User: What surface does this minibinder cover on its target, a TIGR04540 family protein from Eubacteriales?

Target, possibly one domain of the protein: MNILKNPTTVKSLAAQIIKACDSYIGLKMPEKQLKELITYYASQHGEKLFSHNGLNPTIQNRIGKKRSELVNIMLLGFQTKLWG

Starting binder: MKENYSKEELMYLLGKSFFALTDGKANVELLEEDKEIVIQAKRYMKANEGEAGTEDMRKLKVLHDFAVDAFLESASKIAPELADELIDFLAKN

Predicted starting complex, target first:
């Protein structure tokens, strides 16, 4: 399982998120690892991951509704912490 | 098959089913087992609707949605009667 830590495009970031989510769902990646990766993307690639109103709609379209919800779950503490 | 899986057991079994279904090695016997797990997870979520917003129940819902989609794609090709049965169950529950 090869997941890029520093994808340079929104398309590549979405592809990595798909790989990571599917690995977690299929029991190939522990939840801690998924949460750490998604949090890393939020902190280091926020300009690609987020838009004005939450997750970048291009990311949401590419990864789908189910994976978007999983990403939102993994970021629960992250968004609250930044805003509070 | 066990009738009263815990939340953690259902999450594990849904993930196992998802992996097997997406690996392309499905057969009728495995599909019948997968259908039962998907049904039990739905019943668990229905019985625990009051906790639906909790992090764990949101995760269970996501796993269930993934497993349902993978099941229906596989079963529609191999055992369409099983796909129809799940569709009917979900429509009523």
């Amino acid at each position: 399982m090869n997941i890029l830590k520093n994808p340079t495009t929104v398309k590549s970031l979405a592809a990595q998120i798909i790989k990571a989510c599917d690995s977690y769902i299929g029991l190939k990646m522990p939840e801690k690892q998924l949460k750490e990766l998604i949090t890393y993307y939020a902190s280091q690639h926020g300009e690609k991951l987020f838009s004005h109103n939450g997750l970048n709609p291009t990311i949401q379209n590419r990864i789908g509704k189910k994976r978007s919800e999983l990403v939102n779950i993994m970021l629960l503490g992250f968004q609250t912490k930044l805003w509070g | 098959m066990k009738e009263n899986y815990s939340k953690e057991e259902l999450m594990y079994l849904l993930g196992k089913s998802f992996f097997a279904l997406t690996d392309g090695k499905a057969n009728v016997e495995l599909l019948e087992e997968d259908k039962e797990i998907v049904i039990q997870a739905k019943r668990y979520m229905k019985a625990n609707e009051g906790e639906a917003g909790t992090e764990d129940m949101r995760k269970l819902k996501v796993l269930h949605d993934f497993a349902v989609d993978a099941f229906l794609e596989s079963a529609s090709k191999i055992a369409p009667e099983l796909a129809d049965e799940l569709i009917d169950f979900l429509a009523k529950n």

Model: It covers two helical stretches and a loop. Binder helix 1 lies over target Ile25 through Lys28, while helix 3 meets the target's nonpolar Ile25, Ile73 and Leu76 and charged Glu31, Lys66, Arg67 and Glu69. All structures and effects on binding here are computed predictions, not laboratory measurements. Each design is compared with the baseline, the best one so far.

User: What does V62N do?

Model: It ranks far lower. Binder Val62, on helix 3, rests against target Glu69, whereas the asparagine design has no reliable placement. A polar amide may be costly to bury here.

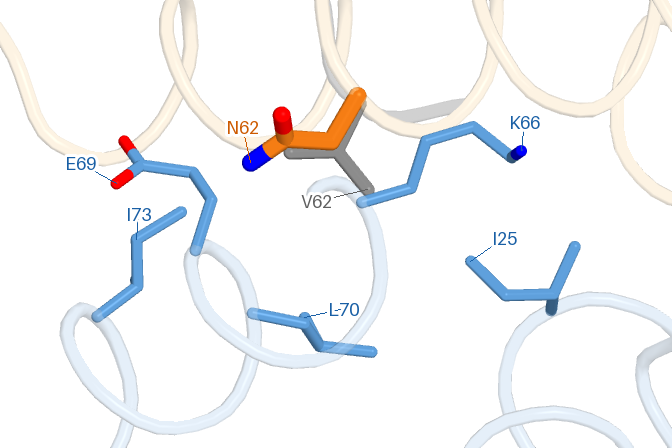
V62N overlaid on the baseline pose, with the old side chain gray, the new one orange and target residues, including Glu69 and Leu70, blue. Dashes in these pictures mark polar contacts in a single prediction; the description keeps to bonds found in a majority of the models.

User: And G15M?

Model: It underperforms badly in silico. Binder Gly15, on helix 1, only grazes target Ile25, Gly26 and Leu27. Methionine leaves the docking uncertain, suggesting that greasy bulk alone does not suit this spot.

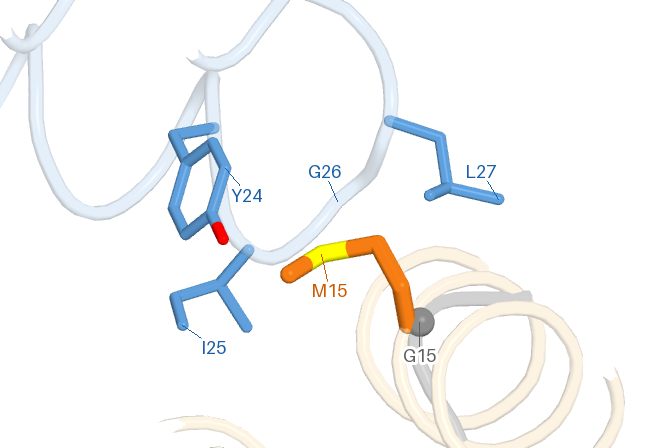
G15M on the baseline pose, near target Ile25, Gly26 and Leu27.

User: How does K59Y fare?

Model: It is predicted to impair binding severely. Binder Lys59, on helix 3, forms a salt bridge with target Glu31 and touches Ile73. Tyrosine gives no dependable complex, perhaps because it lacks the positive charge.

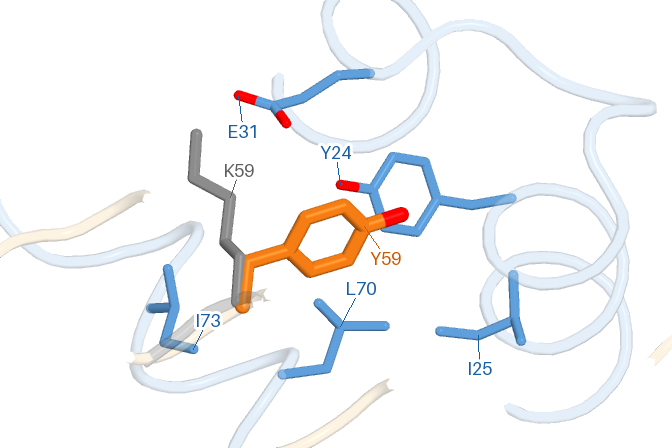
K59Y on the baseline pose, beside target Glu31 and Ile73.

User: What about F66L?

Model: This design ranks much lower. Binder Phe66, on helix 3, nestles against target Ile25, Lys66 and Arg67. Leucine yields no clear pose; though hydrophobic, it probably cannot cover the same surface.

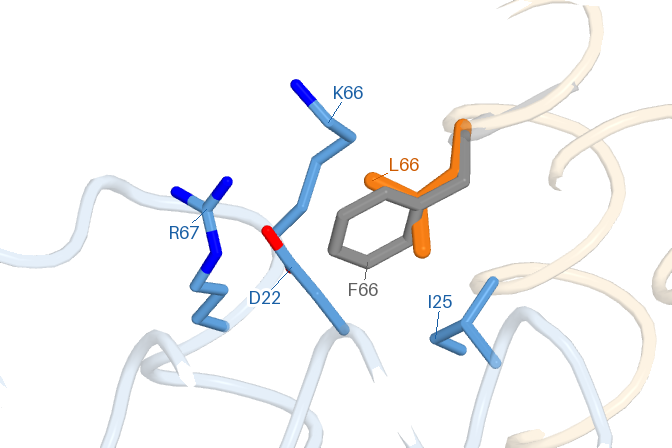
F66L on the baseline pose, with target Ile25, Lys66 and Arg67.

User: What happens with R58K?

Model: The swap is predicted to destabilize the complex greatly. Binder Arg58, on helix 3, makes a salt bridge to target Glu69 and leans on Ile73. Lysine leaves the interface unresolved, so positive charge alone seems insufficient.

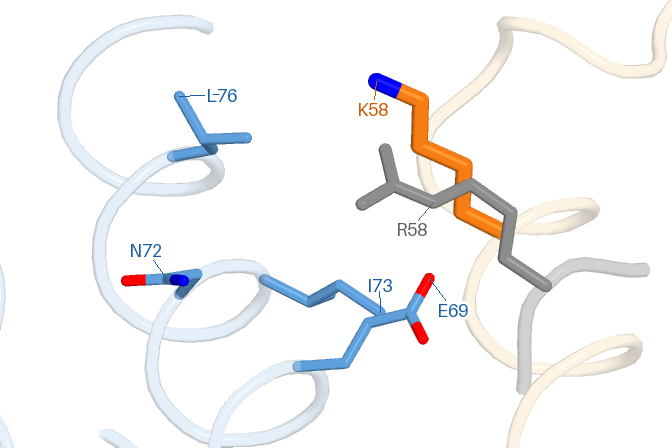
R58K beside target Glu69 and Ile73.

User: And F66R?

Model: It ranks far below the baseline, with no trustworthy placement. Arginine replaces the ring on target Ile25 with a charge that target Lys66 and Arg67 may repel.

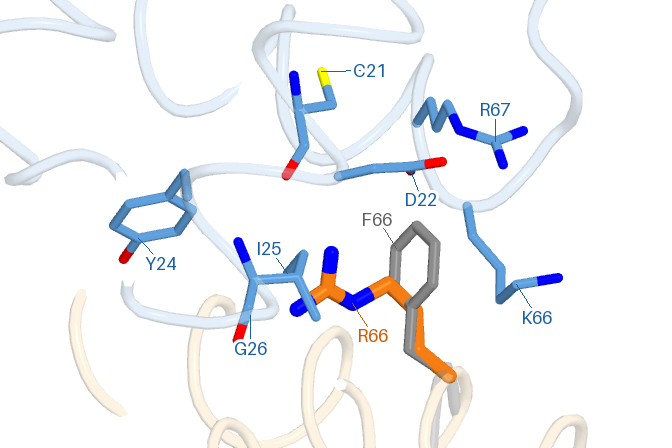
F66R on the baseline pose, near target Ile25, Lys66 and Arg67.

User: How does R58V compare?

Model: In silico, it underperforms by a wide margin and has no settled pose. Valine cannot pair with target Glu69, and its short, branched side chain may not reach Ile73.

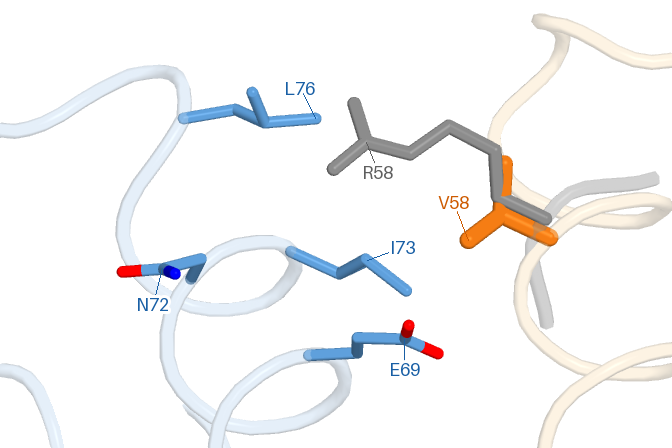
R58V with target Glu69 and Ile73.

User: What does F18L do?

Model: Binding is predicted to be sharply impaired. Binder Phe18, on helix 1, covers target Ile25. With leucine the arrangement is uncertain, hinting that this contact needs the broad ring.

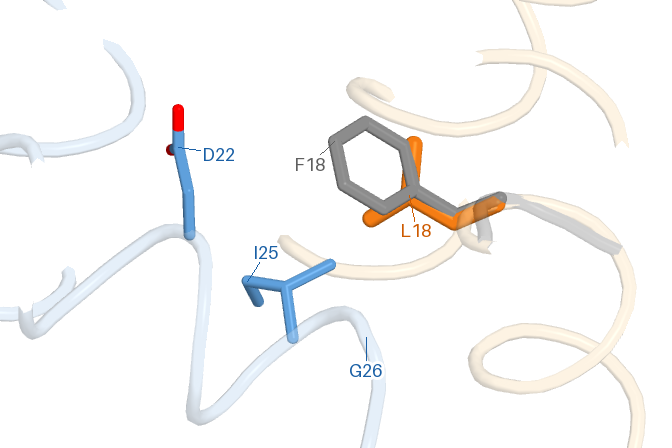
F18L on the baseline pose, beside target Ile25 and Gly26.

User: And K59N?

Model: It ranks much lower, without a credible docking. Short, neutral asparagine presumably loses both the charge pairing with target Glu31 and the reach to Ile73.

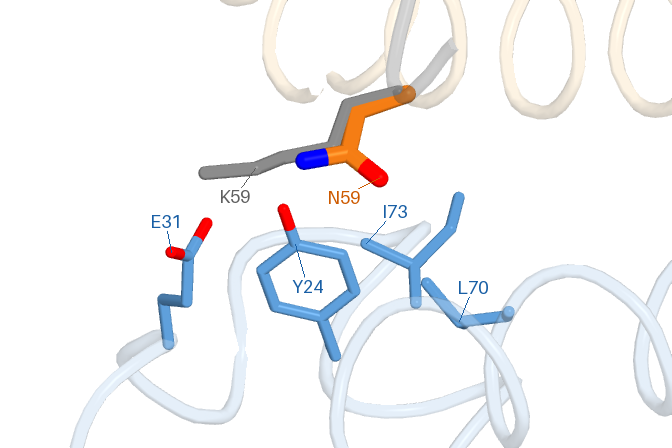
K59N on the baseline pose, near target Glu31 and Ile73.

User: What about F66Y?

Model: It heavily underperforms in silico. Tyrosine adds only a hydroxyl to the ring lying against target Ile25, Lys66 and Arg67, yet no reliable pose emerges. That hydroxyl may lack room or a hydrogen-bond partner.

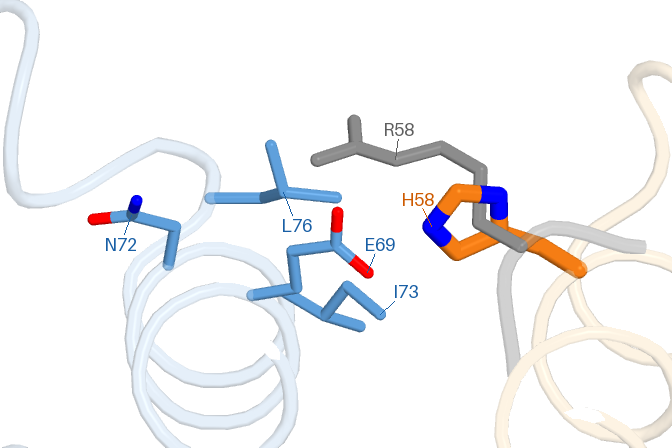
F66Y on the baseline pose, with target Asp22, Ile25 and Arg67.

User: How does R58H fare?

Model: I need to correct the order before going on.

Hmm.

User: What surface does this minibinder cover?

Model: The two designs are independent of each other, and R58H ranks far lower too. Histidine gives no firm placement; shorter and mostly neutral, it probably replaces neither of arginine's contacts with target Glu69 and Ile73.

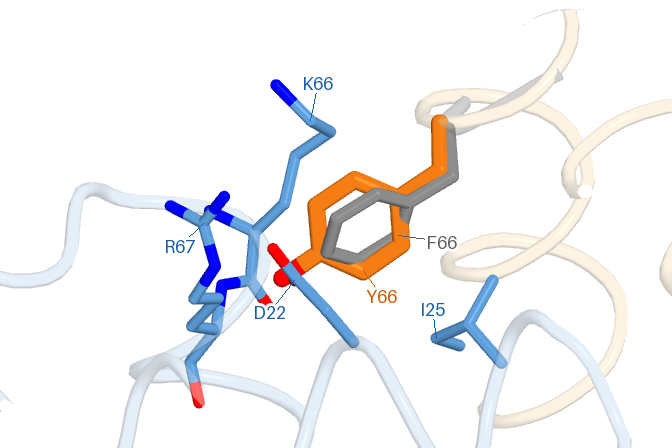
F66Y on the baseline pose, with target Ile25, Lys66 and Arg67; the preceding close-up in fact shows R58H beside target Glu69 and Ile73.

User: And R58M?

Model: It outperforms the baseline in silico and is carried forward. Binder Met58 gives up the salt bridge to target Glu69 but still touches Ile73. Given lysine, valine and histidine, a long, flexible, uncharged side chain seems to suit this nonpolar patch best.

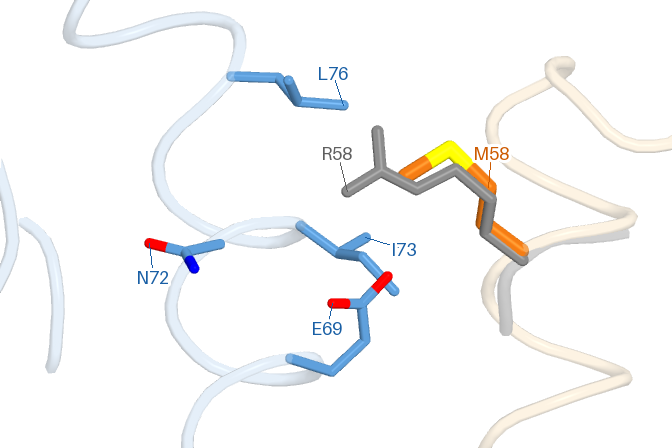
R58M beside target Glu69 and Ile73.

User: What does E55K do?

Model: It is predicted to destabilize the complex severely. Binder Glu55, on helix 3, touches target Leu76 and lies near the like-charged Glu31. Lysine might seem to relieve that repulsion, yet its design has no dependable pose. The contacts do not explain this.

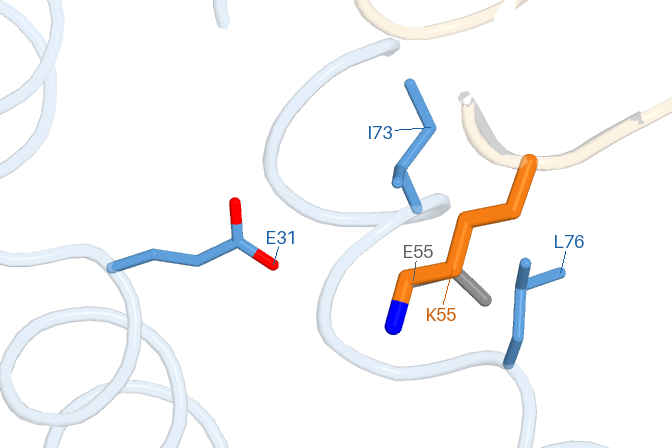
E55K with target Glu31 and Leu76.

User: What about G15R?

Model: It ranks far higher and joins R58M in the baseline. Where glycine hardly reached the target, binder Arg15 hydrogen-bonds to the backbone of target Tyr24 and Met29 and lies along Tyr24, Ile25 and Leu27. Elsewhere, binder Val62 gains contact with target Ile73, and binder Glu55 is no longer close to target Glu31. Arginine's polar tip may supply the anchoring that methionine lacked, though G15M was made on a different baseline.

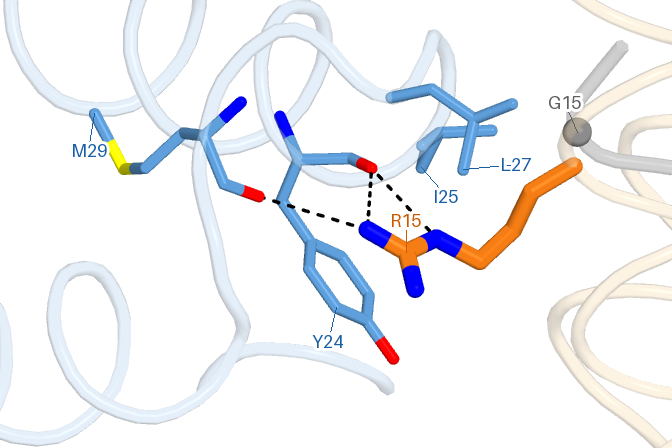
G15R among target Tyr24, Ile25, Leu27 and Met29.

User: And F66Q?

Model: The swap is predicted to impair binding greatly, and the pose becomes uncertain. Polar glutamine likely cannot reproduce the ring's fit against target Ile25 and the hydrocarbon stems of Lys66 and Arg67.

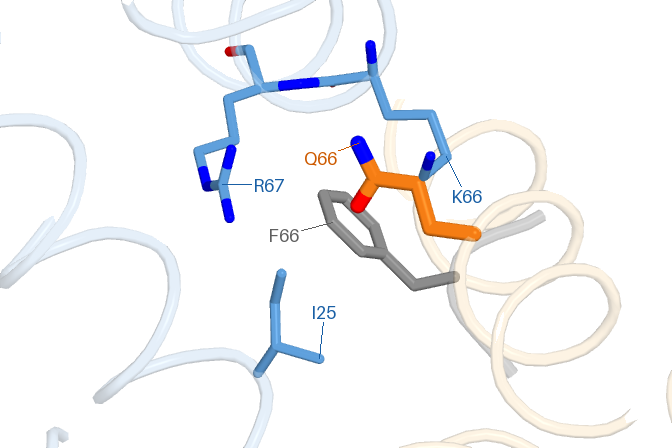
F66Q on the baseline pose, near target Ile25, Lys66 and Arg67.

User: How does L63Y compare?

Model: It is predicted to improve binding and enters the baseline. Binder Leu63, on helix 3, touches target Ile25; tyrosine keeps that contact while adding packing and a hydrogen bond with target Tyr24. These gains apparently outweigh the costs: binder Arg15 loses its bond to target Met29, binder Val62 leaves target Ile73, and binder Lys59 stops packing against target Glu31, though their salt bridge remains. Binder Glu55 also nears that glutamate again.

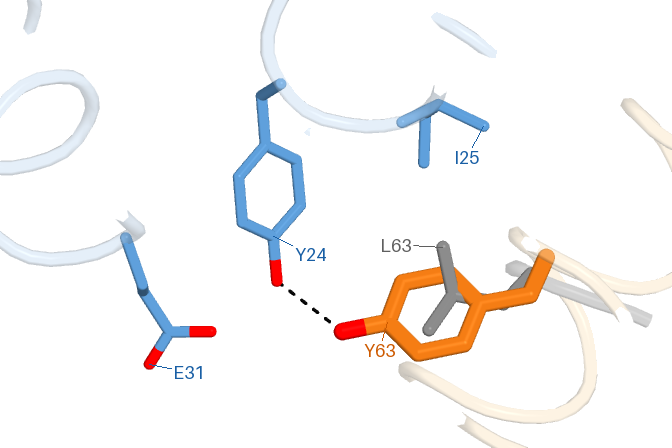
L63Y beside target Tyr24 and Ile25.

User: What happens with Y63R?

Model: This design ranks far lower, so binder Tyr63 stays. Arginine gives no convincing complex. It can donate hydrogen bonds, but probably lacks the nonpolar surface that leucine and tyrosine offer target Ile25.

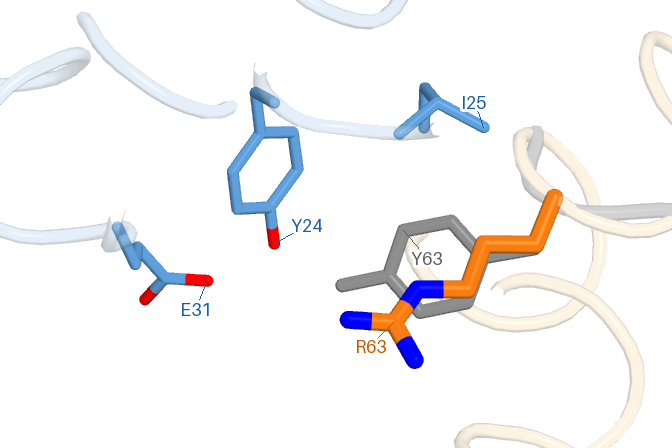
Y63R on the baseline pose, with target Tyr24, Ile25 and Glu31.

User: Which design ranks highest overall?

Model: G15R+R58M+L63Y, which ranks far above the start and has a confidently predicted interface.

Its sequence: MKENYSKEELMYLLRKSFFALTDGKANVELLEEDKEIVIQAKRYMKANEGEAGTEDMMKLKVYHDFAVDAFLESASKIAPELADELIDFLAKN

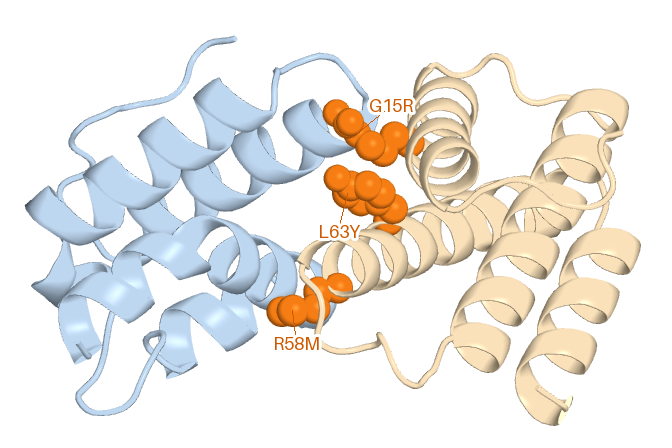
The whole complex, target pale blue and binder pale orange, with the G15R+R58M+L63Y side chains as orange spheres.

User: What does this target want from a binder?

Model: The predictions favor surrounding target Ile25 with the rings of binder Phe18, Tyr63 and Phe66, while binder Arg15 and Tyr63 hydrogen-bond to target Tyr24. They also favor nonpolar Met58 against target Ile73, compact Val62 against target Glu69 and Leu70, and positive Lys59 opposite target Glu31. Binder Tyr12 and Phe19 cover the loop, and binder Asp65 and Asp69 meet target Lys66, but no swap tests them.

The predictions argue against trading either tested phenylalanine for leucine, adding polarity at binder positions 62 or 66, removing the charge at 59 or reversing it at 55. They also disfavor methionine at 15, arginine at 63, and lysine, valine or histidine at 58.